# Swapping side chains on a minibinder for a THAP4-like beta-barrel

A phenylalanine on a beta strand stands out among the leucines, methionines and glutamates of this binding site. It belongs to the target, a bacterial THAP4-like heme-binding beta-barrel domain-containing protein, and it faces a helical minibinder of 85 residues.

Target sequence: MSQHLFIFSPGAWLGEGSIELNMSDEELGFFTKWTVSPPDSEGHIECLQEIQMKGLSETMHNRLVVSGQTPGGFTVQLENEPLGRVVGKGLISDKVIAWEFRIKELGFEGFEFYEKQEDGTYLMRAEFVTSDQFRTLIRGKVWQKAPTTTT

Starting binder: SRRFREFLRELEGKSDPEFIRELLERVMEMDQEEFEEAVRAAAKRFGVSEKLLEELLELVRRNPGDAGIAHLVLTIIMMLGGRRR

The two are predicted to dock like this:
């Protein structure tokens, strides 16, 4: 019986990866941290993702809210101030957590795909397309930040 | 150019999503000087710090004429500026 922790249980996850752009030869690295809050009284789970791109002094933040969880799916809501609130669909299988968004004002559509490994880490990939021209490919991994309590 | 600066001034009256969308739609038509002007205009509008602006301009200048980098930089400005306001 597969069980996913990542965005569905309180905790923190660290990650790293790279960004490839279809119109650029430069590959951009990043580090990321996910902070997952306990479910609220309605069962909604807030996830804060911090993204630190290599070479930049400031951290980007994404806030996702997970709700409507079923054995096979969930609702995800991305909050971004200039874009407002974007609602997407999540899918869950034994080894995969995935979700998608569409932002009509910018012609954005994309998905994130997290594949659970034997050691409990996830290999991640994402793809975002803007106006059918700019395609962003992201590959990486995330792993649970274990609160080491040896006392 | 004067025409491009006039275009940027016309965008000042638009909503944040419309401002960014119109810049992104024109990225493929911008030369390097126009792109740097667009980055500065976006940074001013979204309140991006001087330090971050310098870092983003350095990335743009290392990749002259690169529409993919241009697109990424404008998207970063929108995301970071919006959260800091």
């Amino acid at each position: 019986m597969s069980q996913h922790l990542f965005i569905f249980s309180p905790g923190a996850w660290l990650g790293e990866g790279s960004i490839e752009l279809n119109m650029s030869d430069e590959e951009l690295g990043f580090f990321t941290k996910w902070t997952v809050s306990p479910p609220d009284s309605e069962g909604h789970i807030e996830c804060l993702q911090e993204i630190q791109m290599k070479g930049l002094s400031e951290t980007m933040h994404n806030r996702l809210v997970v709700s409507g969880q079923t054995p096979g799916g969930f609702t995800v809501q991305l909050e971004n101030e200039p874009l407002g609130r974007v609602v997407g669909k999540g899918l869950i299988s034994d080894k995969v957590i995935a979700w998608e968004f569409r932002i009509k004002e910018l012609g954005f559509e994309g998905f994130e795909f997290y594949e659970k490994q034997e050691d409990g880490t996830y290999l991640m990939r994402a793809e975002f397309v803007t106006s059918d021209q700019f395609r962003t490919l992201i590959r990486g991994k995330v792993w649970q930040k274990a609160p080491t309590t040896t006392t | 150019s004067r025409r491009f600066r006039e275009f940027l001034r016309e965008l000042e009256g638009k909503s944040d999503p419309e401002f960014i969308r119109e810049l992104l739609e024109r990225v493929m038509e911008m030369d390097q000087e126009e792109f740097e002007e667009a980055v500065r205009a976006a940074a001013k509008r979204f309140g991006v710090s001087e330090k971050l602006l310098e870092e983003l301009l350095e990335l743009v200048r290392r990749n002259p004429g690169d529409a993919g980098i241009a697109h990424l930089v404008l998207t970063i400005i929108m995301m970071l500026g919006g959260r800091r306001r």

Every structure and every shift in binding here is computed, and none has been checked by experiment. Each mutant is made from the best design so far, the incumbent, and compared with it. At the start, binder helices 4 and 5 supply much of the interface, while helix 2 helps cover that phenylalanine, target Phe134.

## I76L

Ile76, in binder helix 5, rests against target Met53 and Met60. Is the I76L mutant predicted to bind worse than the incumbent?

No, the two are comparable in the model, and the starting design stays. Leucine keeps target Met60 but loses Met53, while contacts appear elsewhere, including binder Ile69 with target Ser24. These small changes may offset each other.

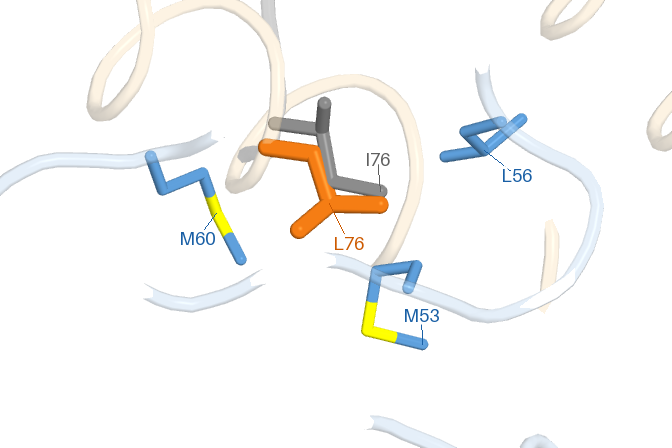
I76L beside target Met53, Leu56 and Met60, with the old side chain gray, the new one orange and target residues blue. Only one of the repeated predictions is pictured each time, with dashes for its possible hydrogen bonds; the text follows the consensus of the predictions, so the two can differ.

## L59K

Leu59, in binder helix 4, only grazes target Glu26 and Leu28. Should L59K go into an affinity-maturation round?

No, it is predicted to undermine binding. The mutant cannot be placed reliably on the target, so its contacts are unknown. Lysine could in principle pair with Glu26, but a nonpolar side chain may matter more here.

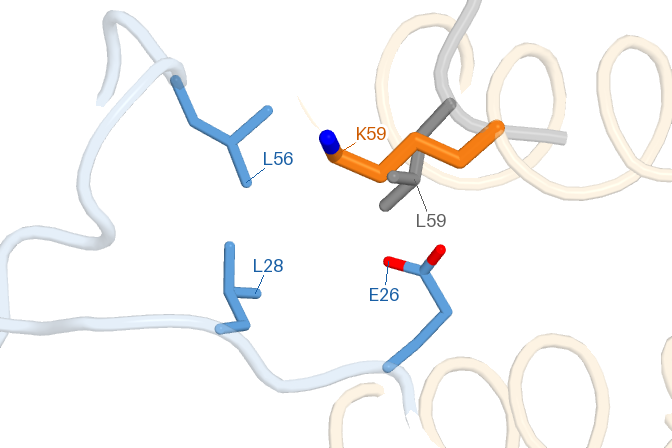
L59K with target Glu26, Leu28 and Leu56.

## K51Y

Binder Lys51, in helix 4, lies against target Ser57. Would you expect K51Y to improve, impair or maintain binding?

The prediction is that it impairs binding. No dependable complex emerges to show why, though a stiff ring may suit this polar loop less well than a flexible lysine.

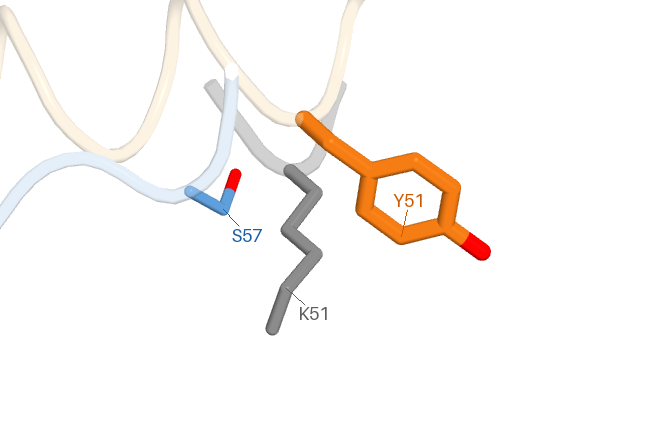
K51Y next to target Ser57.

## E55S

Glu55, in binder helix 4, touches target Leu56 and Ser57 and hydrogen bonds to both the backbone and side chain of Ser57. Does E55S strengthen the binder's modelled hold?

No, predicted binding gets weaker, and the binder's placement becomes uncertain. Serine can form hydrogen bonds too, but is probably too short to reach this loop.

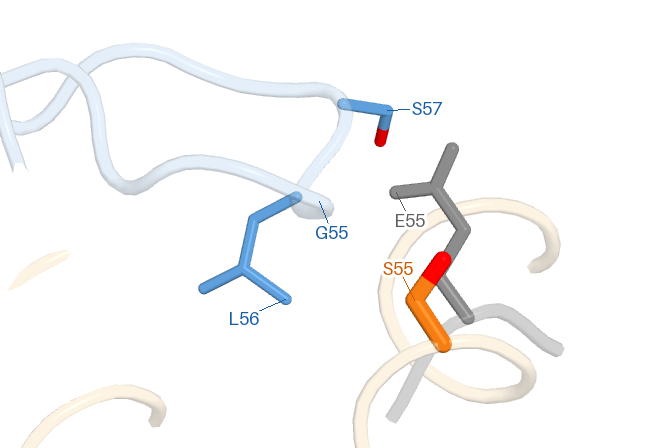
E55S alongside target Gly55, Leu56 and Ser57.

## I76K

This swap puts lysine where binder Ile76 meets target Met53 and Met60. Is the mutant expected to bind worse than the incumbent?

Yes, it is computed to be worse, with no trustworthy bound structure. The likely cost is burying a charge against methionines, which cannot make up for the water it leaves behind.

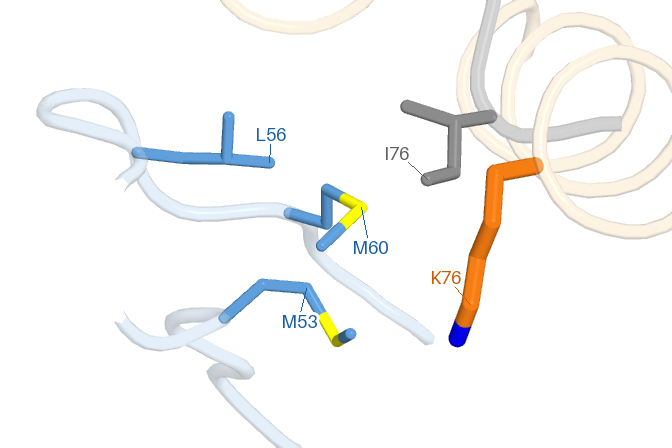
I76K with target Met53, Leu56 and Met60.

## L72F

Leu72, in binder helix 5, sits against Leu21 and Leu28 on the target's strands. Does L72F belong in a round of affinity maturation?

Yes, it is predicted to boost binding, and this mutant becomes the incumbent. Phenylalanine keeps those contacts and also reaches target Ile19 and Met53. The broad ring seems to fill a hydrophobic patch that leucine only partly covers.

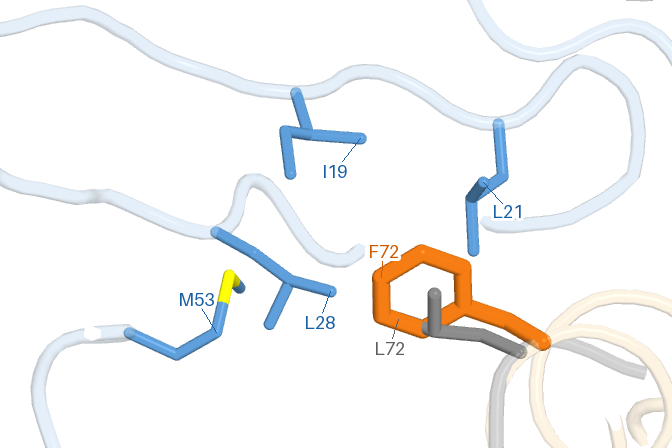
L72F among target Ile19, Leu21, Leu28 and Met53.

## F72I

Binder Phe72 now spans target Ile19, Leu21, Leu28 and Met53. What is your estimate for F72I: improved, impaired or maintained binding?

Predicted binding is severely impaired, and the model settles on no clear arrangement. Isoleucine is smaller and branches next to the backbone, so it probably lacks both the reach and the shape for this patch.

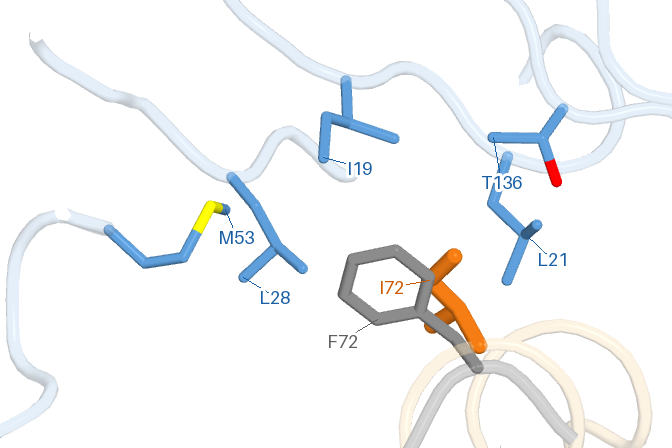
F72I with target Ile19, Leu21, Leu28, Met53 and Thr136.

## H71Q

His71, in binder helix 5, contacts target Thr130 and Phe134. Does H71Q tighten the predicted grip?

No, computed binding stays roughly where it is, and the incumbent keeps histidine. Glutamine holds on to Phe134 but leaves Thr130. Elsewhere, binder Ile20 gains target Leu106 while binder Phe72 loses target Ile19, among other shifts that may cancel out.

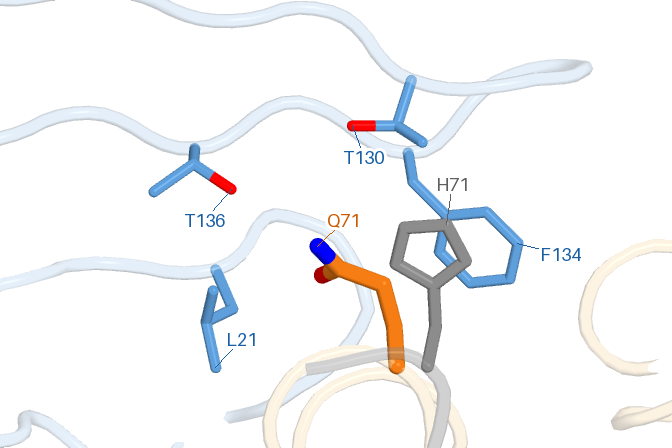
H71Q near target Leu21, Thr130, Phe134 and Thr136.

## V27R, L52K and M79V

Binder Val27 (helix 2) touches target Phe134, binder Leu52 (helix 4) meets target Leu56 and Glu58, and binder Met79 (helix 5) skims target Met60, Asn62 and Asn80. Is this triple mutant a worse predicted binder than the incumbent?

Yes, far worse in the model, which yields no reliable complex. Placing charges against Phe134 and Leu56 is a plausible cause, but the effects of the three swaps cannot be separated.

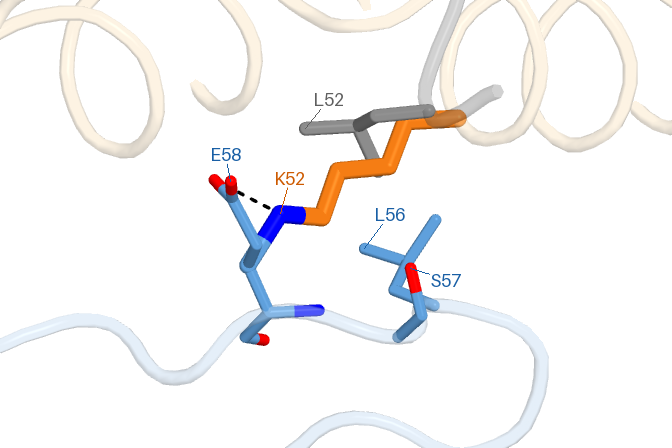
L52K beside target Leu56, Ser57 and Glu58.

## G68A

Gly68, in binder helix 5, makes only glancing contact with target Leu21, Met23 and Phe134. Should G68A be taken into affinity maturation?

Yes, computed binding improves, and the swap joins the incumbent. The added methyl group settles against Leu21 and Met23, and binder Ile20 picks up target Leu106. Alanine probably fills a small gap and may also steady the helix.

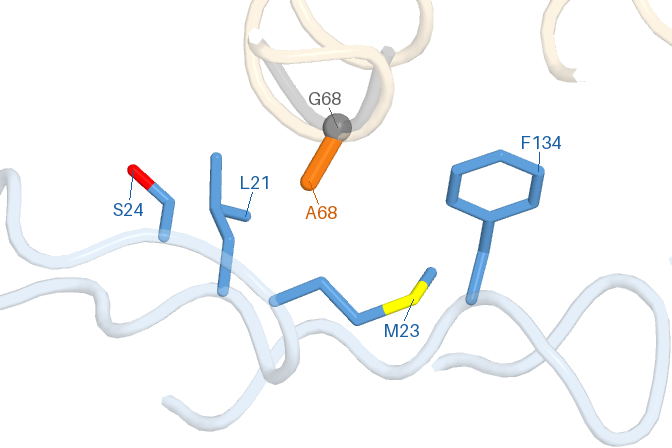
G68A with target Leu21, Met23, Ser24 and Phe134.

## R83Q

Arg83, at the end of binder helix 5, leans on target His61. Is R83Q expected to improve, impair or maintain binding?

It improves predicted binding and is carried forward. Glutamine lies against target Met60 and His61, hydrogen bonding to the backbone of target Thr59 and His61 and to the His61 side chain. The shorter, neutral amide appears better matched to these polar groups.

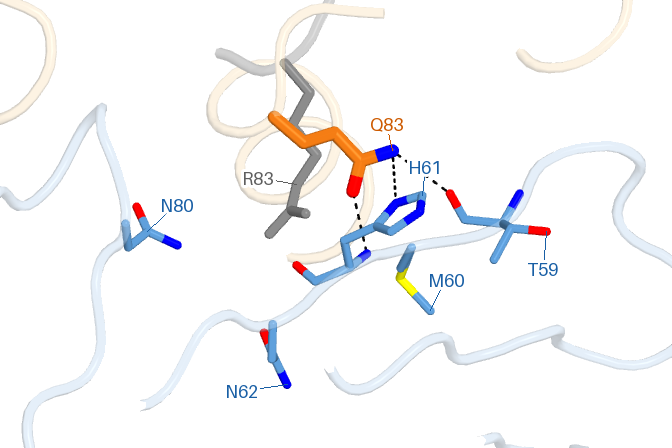
R83Q near target Thr59, Met60, His61, Asn62 and Asn80.

## E55Q

Binder Glu55 still lies along target Leu56 and hydrogen bonds to target Ser57. Does E55Q give a stronger hold in the model?

No, predicted binding is about level, so glutamate stays. Glutamine reproduces the same contacts and hydrogen bonds. Read alongside E55S, this suggests that reach and a hydrogen-bonding tip matter more here than charge.

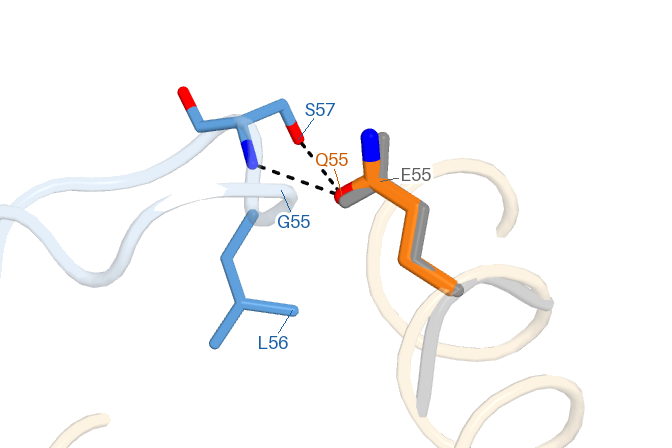
E55Q alongside target Gly55, Leu56 and Ser57.

## R62P

Arg62, in binder helix 4, forms a salt bridge with target Glu26. Does the R62P mutant fall behind the incumbent in predicted binding?

Yes, it comes out worse. Proline makes no lasting contact with the target, and binder Lys51, Leu59 and Asp66 lose their packing against target Ser57, Glu26 and Ser24, respectively. Besides removing the charge pair, proline may distort the helix, since it has no backbone amide hydrogen.

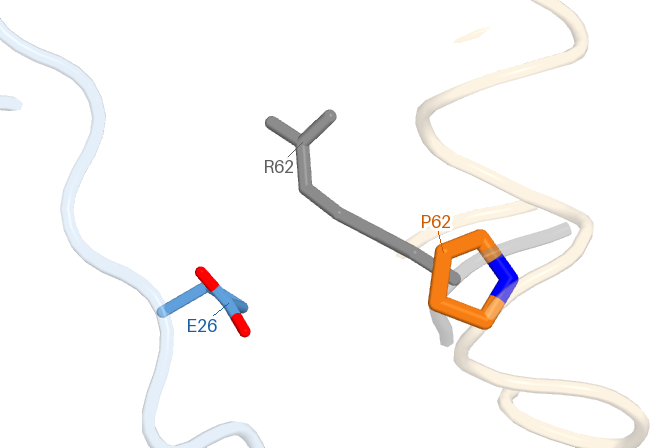
R62P next to target Glu26.

## I76Y

In the incumbent, binder Ile76 touches just Met60 of the target. Does I76Y merit a place in affinity maturation?

Yes, the predicted gain is large, and this mutant takes over. Tyrosine covers target Met53, Leu56 and Met60. Binder Met79 gains a backbone hydrogen bond with target Asn80 and contact with target Leu83, and the backbones of binder Gly82 and target Glu81 pair up, although binder Gln83 loses its bond to the target's His61 side chain. With leucine neutral and lysine harmful in the model, a large, uncharged ring seems to be what suits this patch.

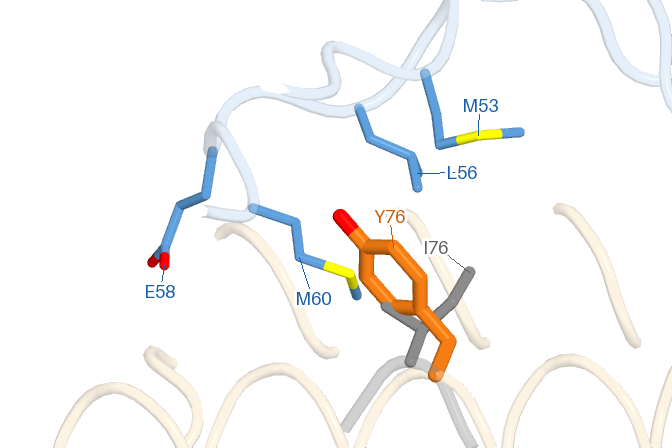
I76Y among target Met53, Leu56, Glu58 and Met60.

## P17I, R21N and A68S

Pro17 and Arg21, in binder helix 2, brush target Glu105 and Leu106, and Pro17 also grazes target Pro82. Binder Ala68 meets target Leu21, Met23 and Phe134. Would you estimate that these swaps improve, impair or maintain binding?

Together they are predicted to improve it, and all three are kept. Ile17 rests on Glu105 and Leu106, and Asn21 on Leu106. Ser68 stays against Met23 and Phe134 and hydrogen bonds to the backbone of target Met23 and Ser24, while some packing around target Glu26 is lost. Closer helix 2 contact, the serine's bonds or both could explain the gain.

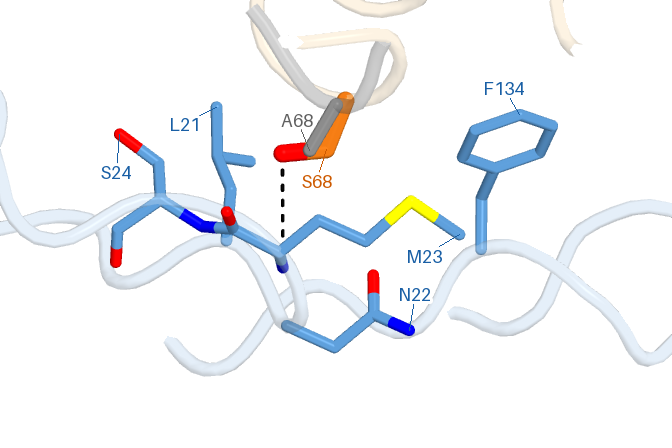
A68S with target Leu21, Asn22, Met23, Ser24 and Phe134.

## F72W

Binder Phe72 covers target Ile19, Leu21, Leu28 and Met53. Does F72W strengthen the computed hold?

No, predicted binding hardly moves, and phenylalanine remains. Tryptophan touches the same residues. The patch apparently prefers an aromatic ring to leucine or isoleucine, but gains nothing from a bigger one.

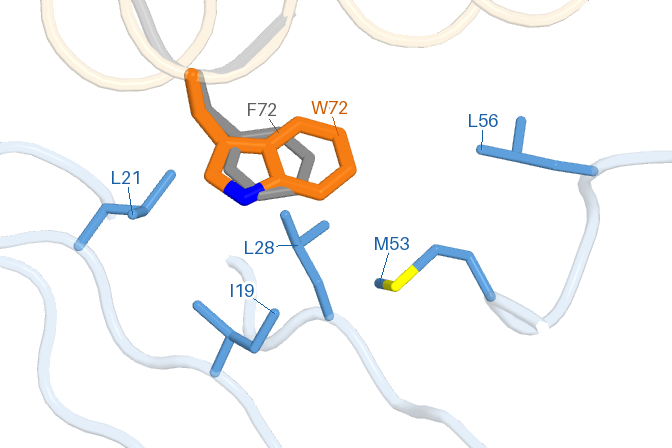
F72W among target Ile19, Leu21, Leu28, Met53 and Leu56.

## M28L, H71Q and Q83R

Binder Met28 (helix 2) touches target Met23 and Phe134, binder His71 meets target Thr130 and Phe134, and binder Gln83 bonds to the backbone of target His61. Is this mutant predicted to bind worse than the incumbent?

Yes, it is worse in the model. Leu28 adds target Gln133, Gln71 loses Thr130, and Arg83 bonds to the backbone of target Thr59 instead of His61. The earlier single swaps make the return to arginine a suspect, but this combination cannot establish that.

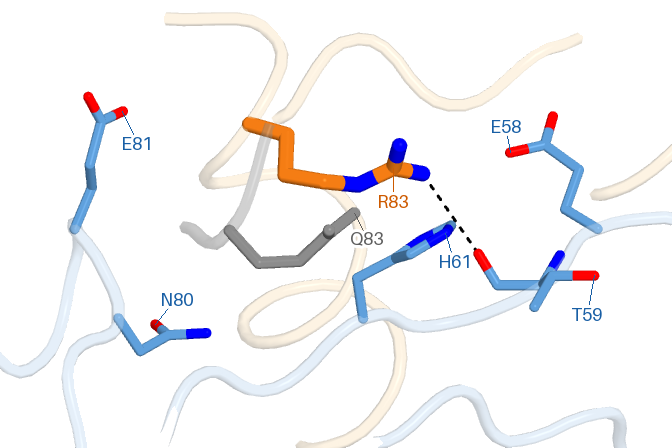
Q83R near target Glu58, Thr59, His61, Asn80 and Glu81.

## L52E, H71N and G82A

Binder Leu52 lies on target Leu56 and Glu58, and binder His71 on target Thr130 and Phe134. Gly82, in binder helix 5, shares a backbone hydrogen bond with target Glu81. Should this set enter affinity maturation?

No, it is predicted to undermine binding badly. Glu52 loses Leu56 and sits near the like charge of Glu58, Asn71 loses Thr130, and Ala82 trades the hydrogen bond for contact with target Pro82. Repulsion and lost contacts probably outweigh a new salt bridge from binder Arg84 to target Glu58, though no swap can be singled out.

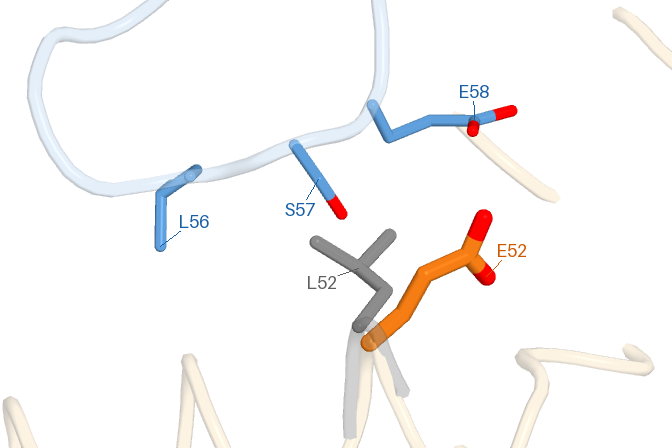
L52E beside target Leu56, Ser57 and Glu58.

## L59R, Y76S and G82P

Binder Leu59 touches target Leu28, binder Tyr76 covers target Met53, Leu56 and Met60, and binder Gly82 bonds to target Glu81. Do you expect binding to be improved, impaired or maintained?

The model has it greatly impaired. Arg59 keeps Leu28 and adds a salt bridge to target Glu26 and a hydrogen bond to the backbone of target Lys54. However, Ser76 scarcely reaches Met60, and the binder's new Pro82 loses the bond to Glu81. Those losses plausibly dominate, with each swap's share unknown.

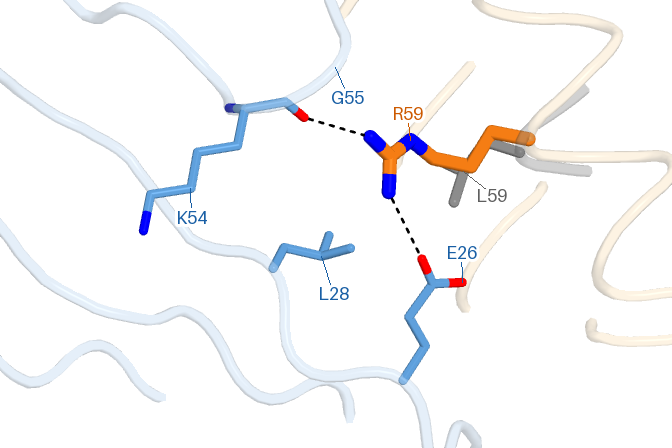
L59R with target Glu26, Leu28, Lys54 and Gly55.

## What this target wants from a binder

The best design overall carries P17I, R21N, G68S (by way of alanine), L72F, I76Y and R83Q. It is predicted to bind far better than the start, with a confidently modelled interface.

Final binder: SRRFREFLRELEGKSDIEFINELLERVMEMDQEEFEEAVRAAAKRFGVSEKLLEELLELVRRNPGDASIAHFVLTYIMMLGGQRR

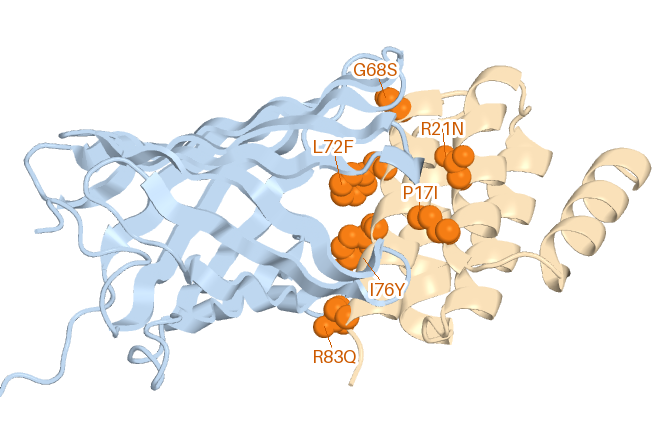
The whole final complex, with the target pale blue, the binder pale orange and side chains that differ from the start as orange spheres.

The predictions favor aromatic side chains on binder helix 5: phenylalanine or tryptophan at 72 over target Ile19, Leu21, Leu28 and Met53, and tyrosine at 76 over target Met53, Leu56 and Met60. At binder position 68 they prefer alanine to glycine, and serine does well in the company of Ile17 and Asn21.

Around this core they favor polar groups with suitable reach: glutamate or glutamine at 55 for target Ser57, glutamine at 83 for target His61, and arginine over proline at 62 for target Glu26. Binder position 71 accepts histidine or glutamine. Keeping binder Val27, Leu52, Met79 and Gly82 looks prudent, though that evidence comes only from combined swaps.

In the binder, the predictions argue against lysine at 59 or 76, tyrosine at 51, serine at 55 and isoleucine at 72. More broadly, they discourage putting charges against the target's hydrophobic patches or adding prolines to the helices that face it.